# An antibody Fv against an Mrr-like domain

The binder covers a surface built from helices, strands and connecting loops, and rich in arginine and lysine. That surface belongs to a restriction system protein with an Mrr-like N-terminal domain, from candidate division MSBL1; the sequence may represent just one domain.

Target: MHVASPNEYKEFRNTIKEVLSSAEEPMTWTEIKKKAKLKQKVPNNVWVRKMEKDIGLVRERSPKGTIWRLE

Starting Fv: VH: QVQLPESGPRLVKPSETLSLTCSVSGESISTSGITWTWIRQHPGKGLEWIGNINYTGRTHYSPSLKTRLTISIDTSKNQFYLRLNSATAADTAVYYCAREGIKDSDYEESYSLTDVWGQGTTVTVSS VL: DIVMTQSPLSLPVTPGEPASISCRSSQSVLLSDGYSVLDWYLQKPGQSPQLLIYLASNRYSGVPDRFSGSGSGTYFTLKISRVEAEDVGVYYCMQRYGSVTTFGQGTKVEIK

Backbone model:
């Protein structure tokens, strides 16, 4: 019987943190997926809300769409 | 459930500062992905967006009001504020605070919605 | 600023009949992912505005299915398939492209 690993969230979070930390400007989810070569269509919303607390993820609107940045 | 009562003086003299408070209940004002918004409606007229603020203090202002406008936040009181300097009769309006929150959904991108509004408070600018 | 222009500004309706309101933006509100950041609100008499439609065509939670939105880019339509007495009020389109929001002038819907 397989149980979901807590490391799946940590891997996702660390990927997002690295991509956003190295970015010259805030990024949309679509840009993040492309740069990090992620396969998932949508972000895991439970994990996104957790990252808001864990790494200071902020999302806000822009002419590009909803952009992600670290505070 | 989230409630956004507006409060402040209902009468403001010309040239003085119009100051309002929005008290947020049912949600932490520090919630990421939420932008707290001021909107007004002049007598017999439509809605006018004033500006917004998030919990980090980042603001965006209507260009027509920007030079007179300050929006601020106090996360410890769960409140955000409107200050509009040099008030004139043209600032007479019903003032609403509102919540613009990111809606998690089936979309690839997430989007914000202005889906909660206060009941509004009337401010009259008159001598 | 992106100017939002509604038509008509006044719309008397007979209950049970359809109604249609248009909204035009002075520049595109279309995002690169194909969604337009155009929302519709209803302000019933004596009430605060309430969200009806978001991203041009999505009904907000609890909104009856007689309300529908369509359009993309610069031209948008709100339709009510069968107007009910409770639908009276002022309808606003709103764009939230970028960091600045603007509303249309409003369309007053009333029973004739």
């Amino acid at each position: 019987m397989h149980v979901a690993s807590p490391n799946e969230y940590k891997e996702f979070r660390n990927t997002i943190k690295e991509v956003l930390s190295s970015a010259e400007e805030p990024m949309t989810w679509t840009e993040i997926k492309k740069k990090a070569k992620l396969k998932q269509k949508v972000p895991n919303n439970v994990w996104v809300r957790k990252m808001e607390k864990d790494i200071g993820l902020v999302r806000e609107r822009s002419p590009k769409g909803t952009i992600w940045r670290l505070e | 459930q989230v409630q956004l009562p507006e409060s402040g003086p209902r009468l403001v003299k010309p040239s003085e500062t119009l100051s309002l408070t929005c008290s947020v209940s049912g949600e932490s004002i520090s919630t990421s992905g939420i932008t707290w918004t001021w909107i007004r409606q002049h007598p017999g007229k439509g809605l006018e967006w004033i500006g917004n603020i998030n919990y980090t203090g980042r603001t965006h202002y209507s260009p027509s009001l920007k030079t007179r406008l300050t929006i601020s936040i106090d996360t410890s009181k769960n409140q955000f504020y409107l200050r509009l300097n040099s008030a004139t009769a043209a600032d007479t309006a019903v003032y609403y605070c509102a919540r613009e929150g990111i809606k998690d959904s089936d979309y690839e991108e997430s989007y914000s919605l202005t889906d909660v509004w206060g009941q509004g408070t009337t401010v009259t600018v008159s001598s | 600023d992106i100017v939002m222009t509604q038509s008509p500004l006044s719309l008397p309706v007979t209950p049970g009949e359809p109604a249609s309101i248009s909204c035009r933006s002075s520049q595109s509100v279309l995002l690169s992912d194909g969604y337009s950041v155009l929302d519709w609100y209803l302000q019933k008499p004596g009430q605060s505005p309430q969200l009806l439609i978001y991203l041009a065509s999505n009904r907000y939670s609890g909104v009856p299915d007689r309300f529908s939105g369509s359009g993309s880019g610069t031209y948008f339509t709100l339709k009510i398939s069968r107007v009910e007495a409770e639908d009276v009020g002022v309808y606003y389109c709103m764009q939230r492209y970028g960091s600045v929001t603007t509303f249309g002038q409003g369309t007053k819907v009333e029973i004739k």

Every structure and outcome here is computed, and none comes from measurement. Numbering runs sequentially along each chain, without an antibody scheme. Binder residues carry VH or VL, and all others are the target's.

## Trial 1

Which direction does the predicted affinity move with VH S110T? Sharply downward. VH Ser110, in CDR-H3, hydrogen-bonds to Arg59 and, through its backbone, to Thr66. Threonine keeps the hydroxyl, yet the variant cannot be placed reliably on the target. A branch so near the backbone may not fit here.

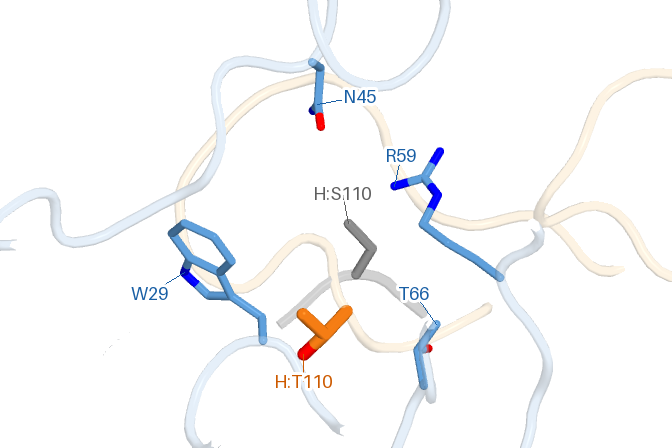
VH S110T beside Trp29, Asn45, Arg59 and Thr66, with the old side chain gray, the new one orange and target residues blue. Dashes in these pictures mark polar contacts in a single prediction; the discussion ignores those that don't recur across predictions.

## Trial 2

Would VH S32R+R58H+E109M disrupt binding? Yes, severely in the prediction, which finds no dependable complex. VH Ser32 touches Arg49, Glu52 and Leu57, VH Arg58 forms a salt bridge with Glu60, and VH Glu109 hydrogen-bonds at Trp29 and Thr30. Three polar attachments change together, so none can be singled out.

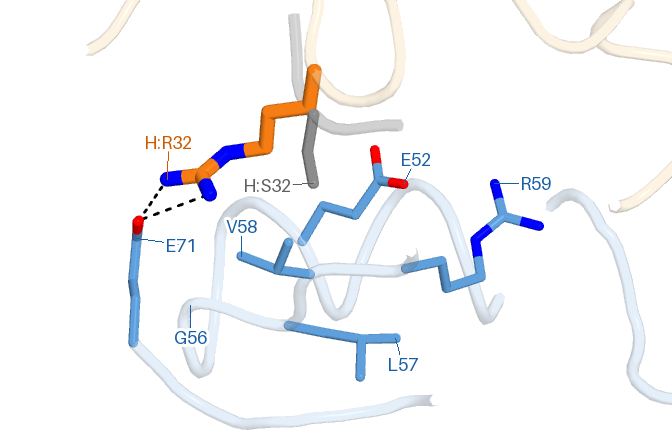
VH S32R with Glu52, Leu57, Val58 and Arg59.

## Trial 3

What is the net effect of VH G33Q+D104N with VL L31T? A predicted loss, with the docking left uncertain. Asparagine removes the charge that VH Asp104 offers Arg49 and Arg59, a plausible cost. However, glutamine also adds bulk near Arg59, and threonine shortens VL Leu31, which rests on Gly65.

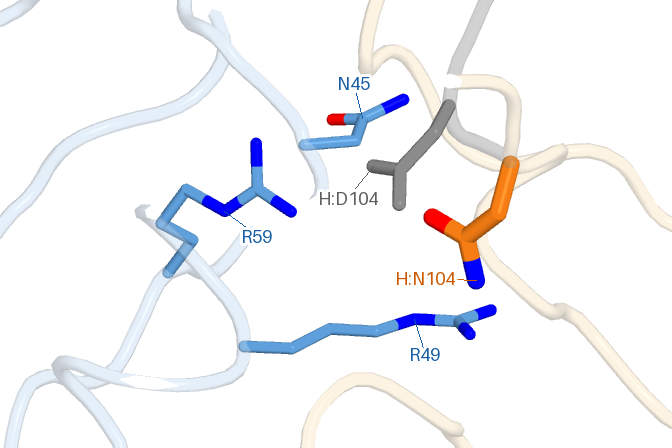
VH D104N with Asn45, Arg49 and Arg59.

## Trial 4

Which way does the modelled affinity go with VH S32G? Upward, and this becomes the running best. The CDR-H1 residue gives up its packing on Glu52 and its hydrogen bond to the Leu57 backbone, keeping only its backbone bond to Arg49. Those losses do not explain a gain, though glycine may let the loop settle more comfortably.

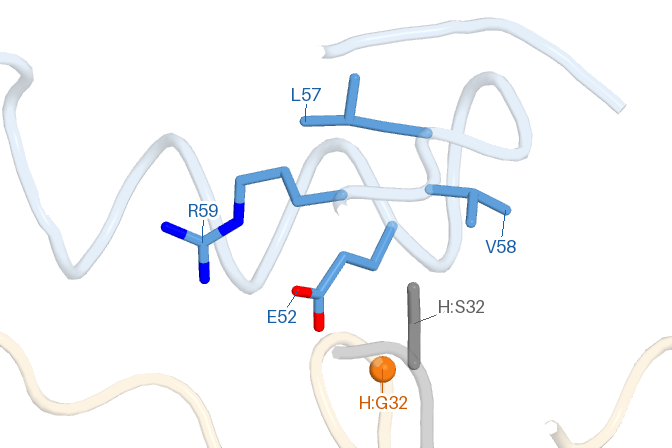
VH S32G with Glu52, Leu57, Val58 and Arg59.

## Trial 5

Would VH E109D disrupt binding? Yes, it is predicted to weaken it. Aspartate keeps the bonds to Thr30 and adds one to the Trp29 backbone, but no longer packs against Trp29. Elsewhere, the salt bridge from VH Asp104 to Arg49 disappears, and VL Ser99 replaces VL Arg96 in a backbone bond to Arg61. Glutamate's extra length seems to matter.

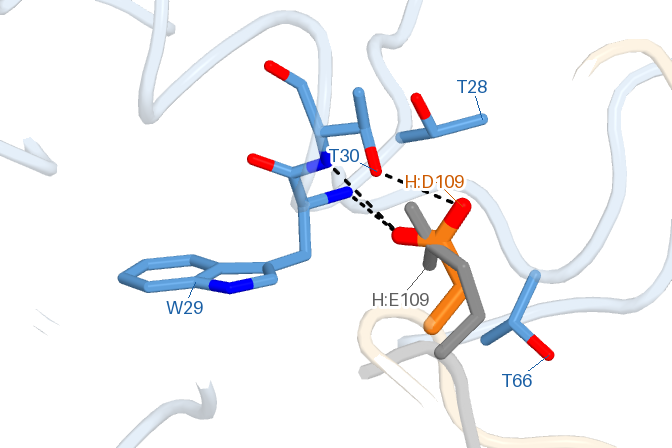
VH E109D with Thr28, Trp29, Thr30 and Thr66.

## Trial 6

What is the net effect of VH T56V+I102T+S112L? A large computed loss, with no trustworthy binding geometry. VH Thr56 lies against Glu71 and loses its hydroxyl, VH Ile102 lies against Arg59 and becomes smaller and polar, and VH Ser112 grows at the fringe of Arg61. Any of these could be responsible.

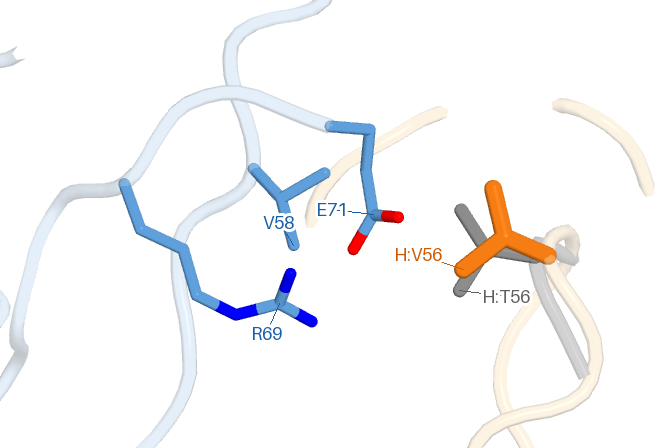
VH T56V, overlaid on the earlier design's pose, with Val58, Arg69 and Glu71.

## Trial 7

Where does the predicted affinity go with VH E109T? Far downward, and the model cannot settle on a complex. Threonine has neither the charge nor the reach of glutamate. Together with the aspartate result, this suggests that spanning Trp29 and bonding to Thr30 takes a long side chain with a hydrogen-bond acceptor at its tip.

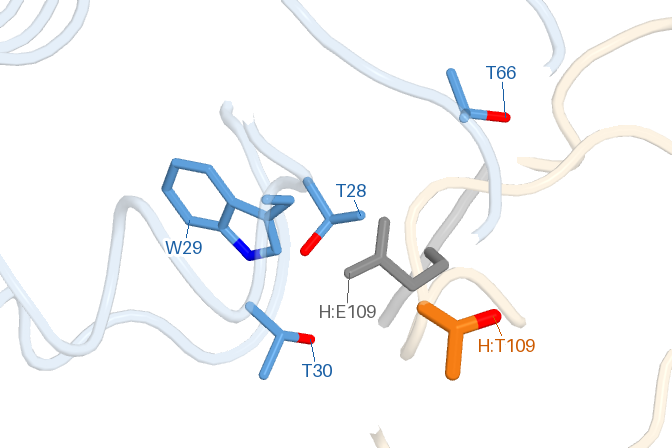
VH E109T with Thr28, Trp29, Thr30 and Thr66.

## Trial 8

Would VL G98S disrupt binding? Yes, predicted binding falls and the placement becomes doubtful. VL Gly98, in CDR-L3, hydrogen-bonds to Arg61 through its backbone. Even a small side chain may crowd this spot or disfavor the backbone shape that the bond needs.

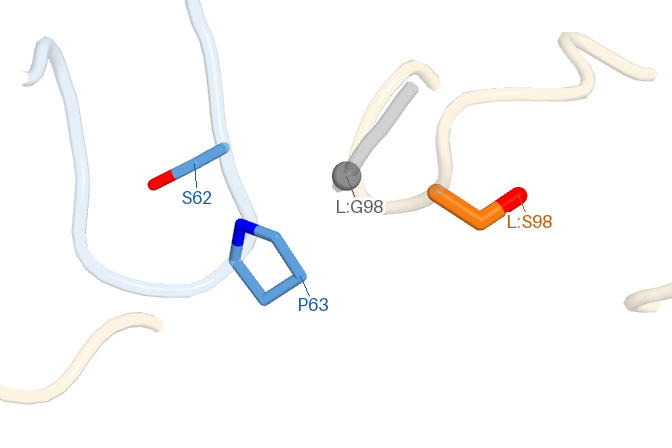
VL G98S with Ser62 and Pro63.

## Trial 9

What is the net effect of VH I102L with VL L31I+R96G? A heavy predicted loss, leaving no reliable pose. The two isomer swaps reshape packing on Arg59 and Gly65, while glycine removes the VL Arg96 side chain that lies against Arg61. The last is the most drastic change chemically, but its share is unknown.

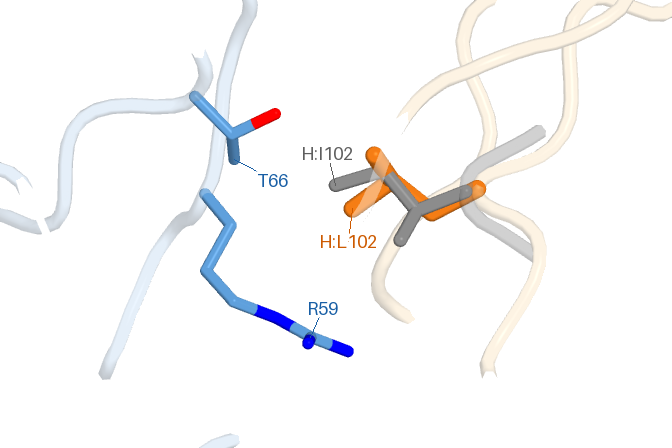
VH I102L with Arg59 and Thr66.

## Trial 10

Which direction does the computed affinity move with VH G33V? Nowhere much, so the running best stands. Valine only grazes Glu52 and Arg59, as glycine does, and neighboring VH Gly32 loses its bond to Arg49. There appears to be room here, but a nonpolar group offers these charged residues little.

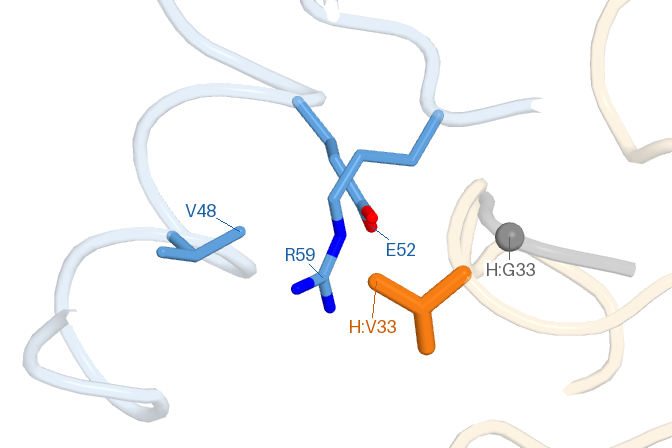
VH G33V with Val48, Glu52 and Arg59.

## Trial 11

Would VH G32S+E100Q+Y111D disrupt binding? Yes, badly in the model, with no convincing complex. Glutamine removes the charge behind the salt bridge from VH Glu100 to Arg61, and aspartate replaces an aromatic ring that skims Thr66. The starting design docks with VH Ser32, so that reversion alone seems an unlikely explanation.

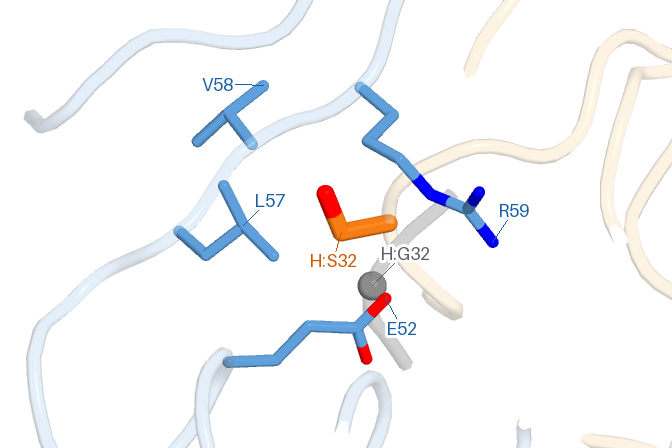
VH G32S with Glu52, Leu57, Val58 and Arg59.

## Trial 12

What is the net effect of VH D104W with VL Y97D+S99D? A large predicted loss, without a dependable docking. Tryptophan replaces an acid that packs on Asn45 and pairs with Arg49. VL Tyr97 loses the ring resting on Pro63, and VL Ser99 becomes acidic near Arg61. Adding negative charge evidently does not guarantee a gain on this basic surface.

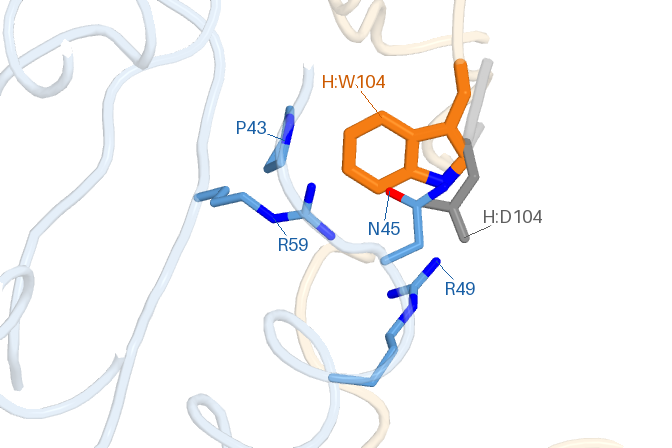
VH D104W, overlaid on the earlier design's pose, with Pro43, Asn45, Arg49 and Arg59.

## Trial 13

Which way does the predicted affinity move with VH G33S? Upward, giving a new running best. Serine hydrogen-bonds to both Glu52 and Arg59, which glycine hardly reaches. VH Gly32 loses its bond to Arg49, just as with valine, so the likely difference is the hydroxyl, which can both donate and accept.

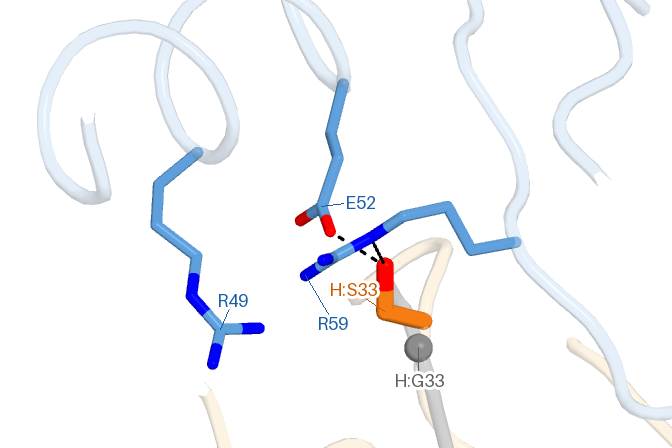
VH G33S with Arg49, Glu52 and Arg59.

## Trial 14

Would VL L31A+S32G+V37T disrupt binding? No, predicted binding improves, and all three substitutions join the running best. VL Ala31 gives up leucine's packing on Pro63 and Gly65, but VL Gly32 now bonds backbone to backbone with Pro63. VL Asp33 does likewise with Lys64 and packs on Gly65, and the bond from VH Ser110 to Arg59 shows up again.

Smaller side chains may let CDR-L1 lie closer to the target loop. VL position 37 makes no lasting contact before or after, and no substitution can be credited alone.

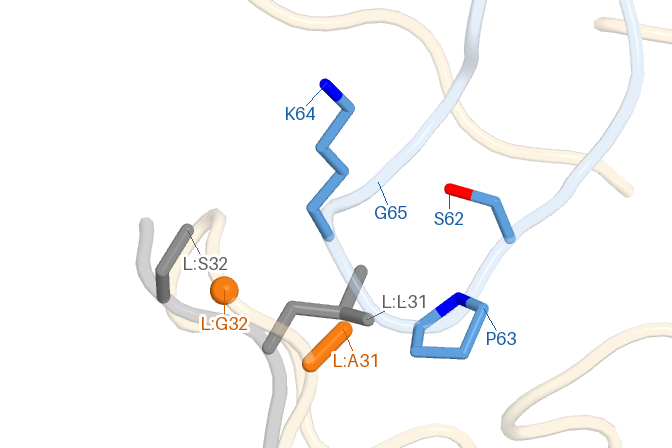
VL L31A+S32G with Ser62, Pro63, Lys64 and Gly65.

## Trial 15

What is the net effect of VL Y97W? Essentially none in the prediction, and tyrosine stays. Both rings pack on Pro63, and the only added contact is VH Arg58 against Arg69. Proline sits well against aromatic faces, and the larger one seems to add nothing.

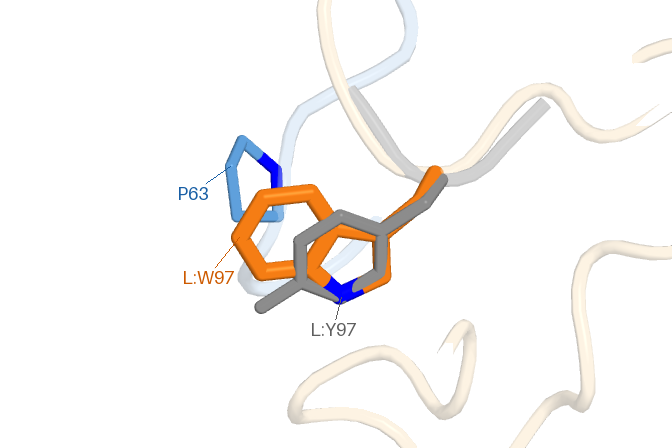
VL Y97W with Pro63.

## Trial 16

Which direction does the modelled affinity move with VH S110F? Downward. Phenylalanine keeps the backbone bond to Thr66 and packs on Pro43, Arg59 and Thr66, but cannot hydrogen-bond to Arg59. VH Asp104 and VH Glu109 also lose their packing on Asn45 and Trp29. Since threonine fares poorly too, this position probably needs smallness as well as a hydroxyl.

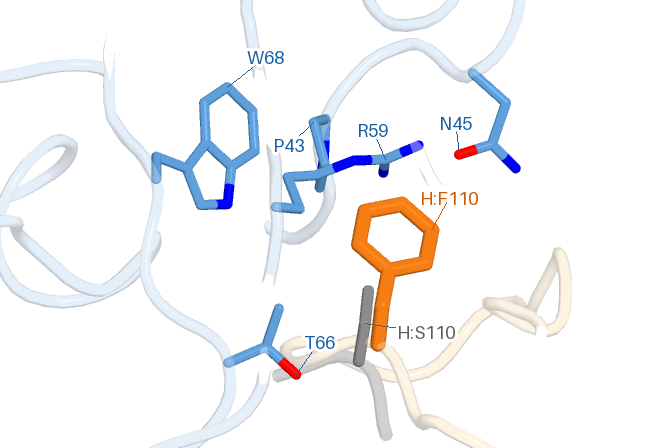
VH S110F with Pro43, Asn45, Arg59, Thr66 and Trp68.

## Trial 17

Would VH E100D disrupt binding? Yes, it is expected to weaken it. The shorter acid loses both the packing and the salt bridge with Arg61, and VL Arg96 and VL Gly98 lose their contacts with that arginine too. VH Ser33 rearranges against Arg59 and VH Arg58 gains a salt bridge to Glu71, apparently without compensating. Glutamate may hold Arg61 where VL can meet it.

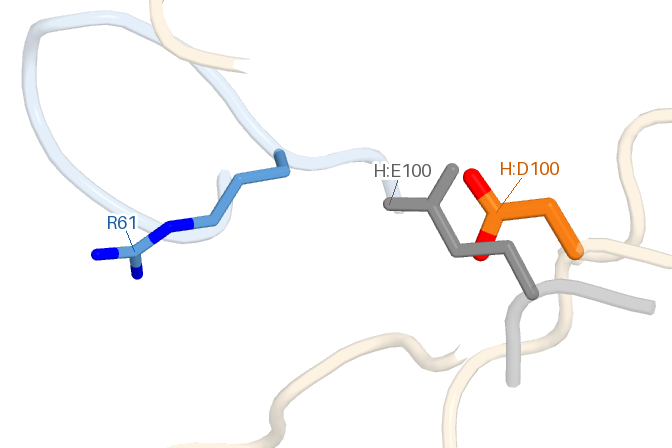
VH E100D with Arg61.

## What this target wants from a binder

The best design overall comes from trial 14 and carries VH S32G+G33S with VL L31A+S32G+V37T. Its predicted binding is far better than the starting design's, though the modelled interface is only moderately certain.

Final Fv: VH: QVQLPESGPRLVKPSETLSLTCSVSGESISTGSITWTWIRQHPGKGLEWIGNINYTGRTHYSPSLKTRLTISIDTSKNQFYLRLNSATAADTAVYYCAREGIKDSDYEESYSLTDVWGQGTTVTVSS VL: DIVMTQSPLSLPVTPGEPASISCRSSQSVLAGDGYSTLDWYLQKPGQSPQLLIYLASNRYSGVPDRFSGSGSGTYFTLKISRVEAEDVGVYYCMQRYGSVTTFGQGTKVEIK

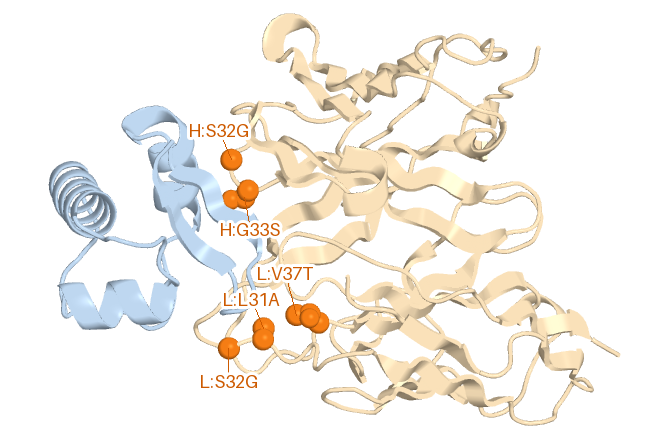
The final complex, with the target pale blue, the binder pale orange and side chains that differ from the start as orange spheres.

The predictions favor an interface organized around two arginines. Arg59 takes small hydroxyls from VH Ser33 and VH Ser110, packing from VH Ile102, a salt bridge from VH Asp104 and a backbone bond from VH Gly32. VH Ser33 also reaches Arg49 and Glu52. Arg61 takes the long acid VH Glu100, supported by VL Arg96, VL Gly98 and VL Thr101.

Another long acid, VH Glu109, suits Trp29 and Thr30. The loop from Pro63 to Gly65 is best met by an aromatic ring at VL position 97 and, apparently, small CDR-L1 residues that allow backbone pairing. Salt bridges from VH Arg58 to Glu60 and from VH Glu108 to Lys33 complete the picture, though neither is tested alone.

The predictions disfavor shortening VH Glu100 or VH Glu109, branching or enlarging VH Ser110, and giving VL Gly98 even a serine side chain. On this surface, they favor polar groups of the proper reach over added bulk.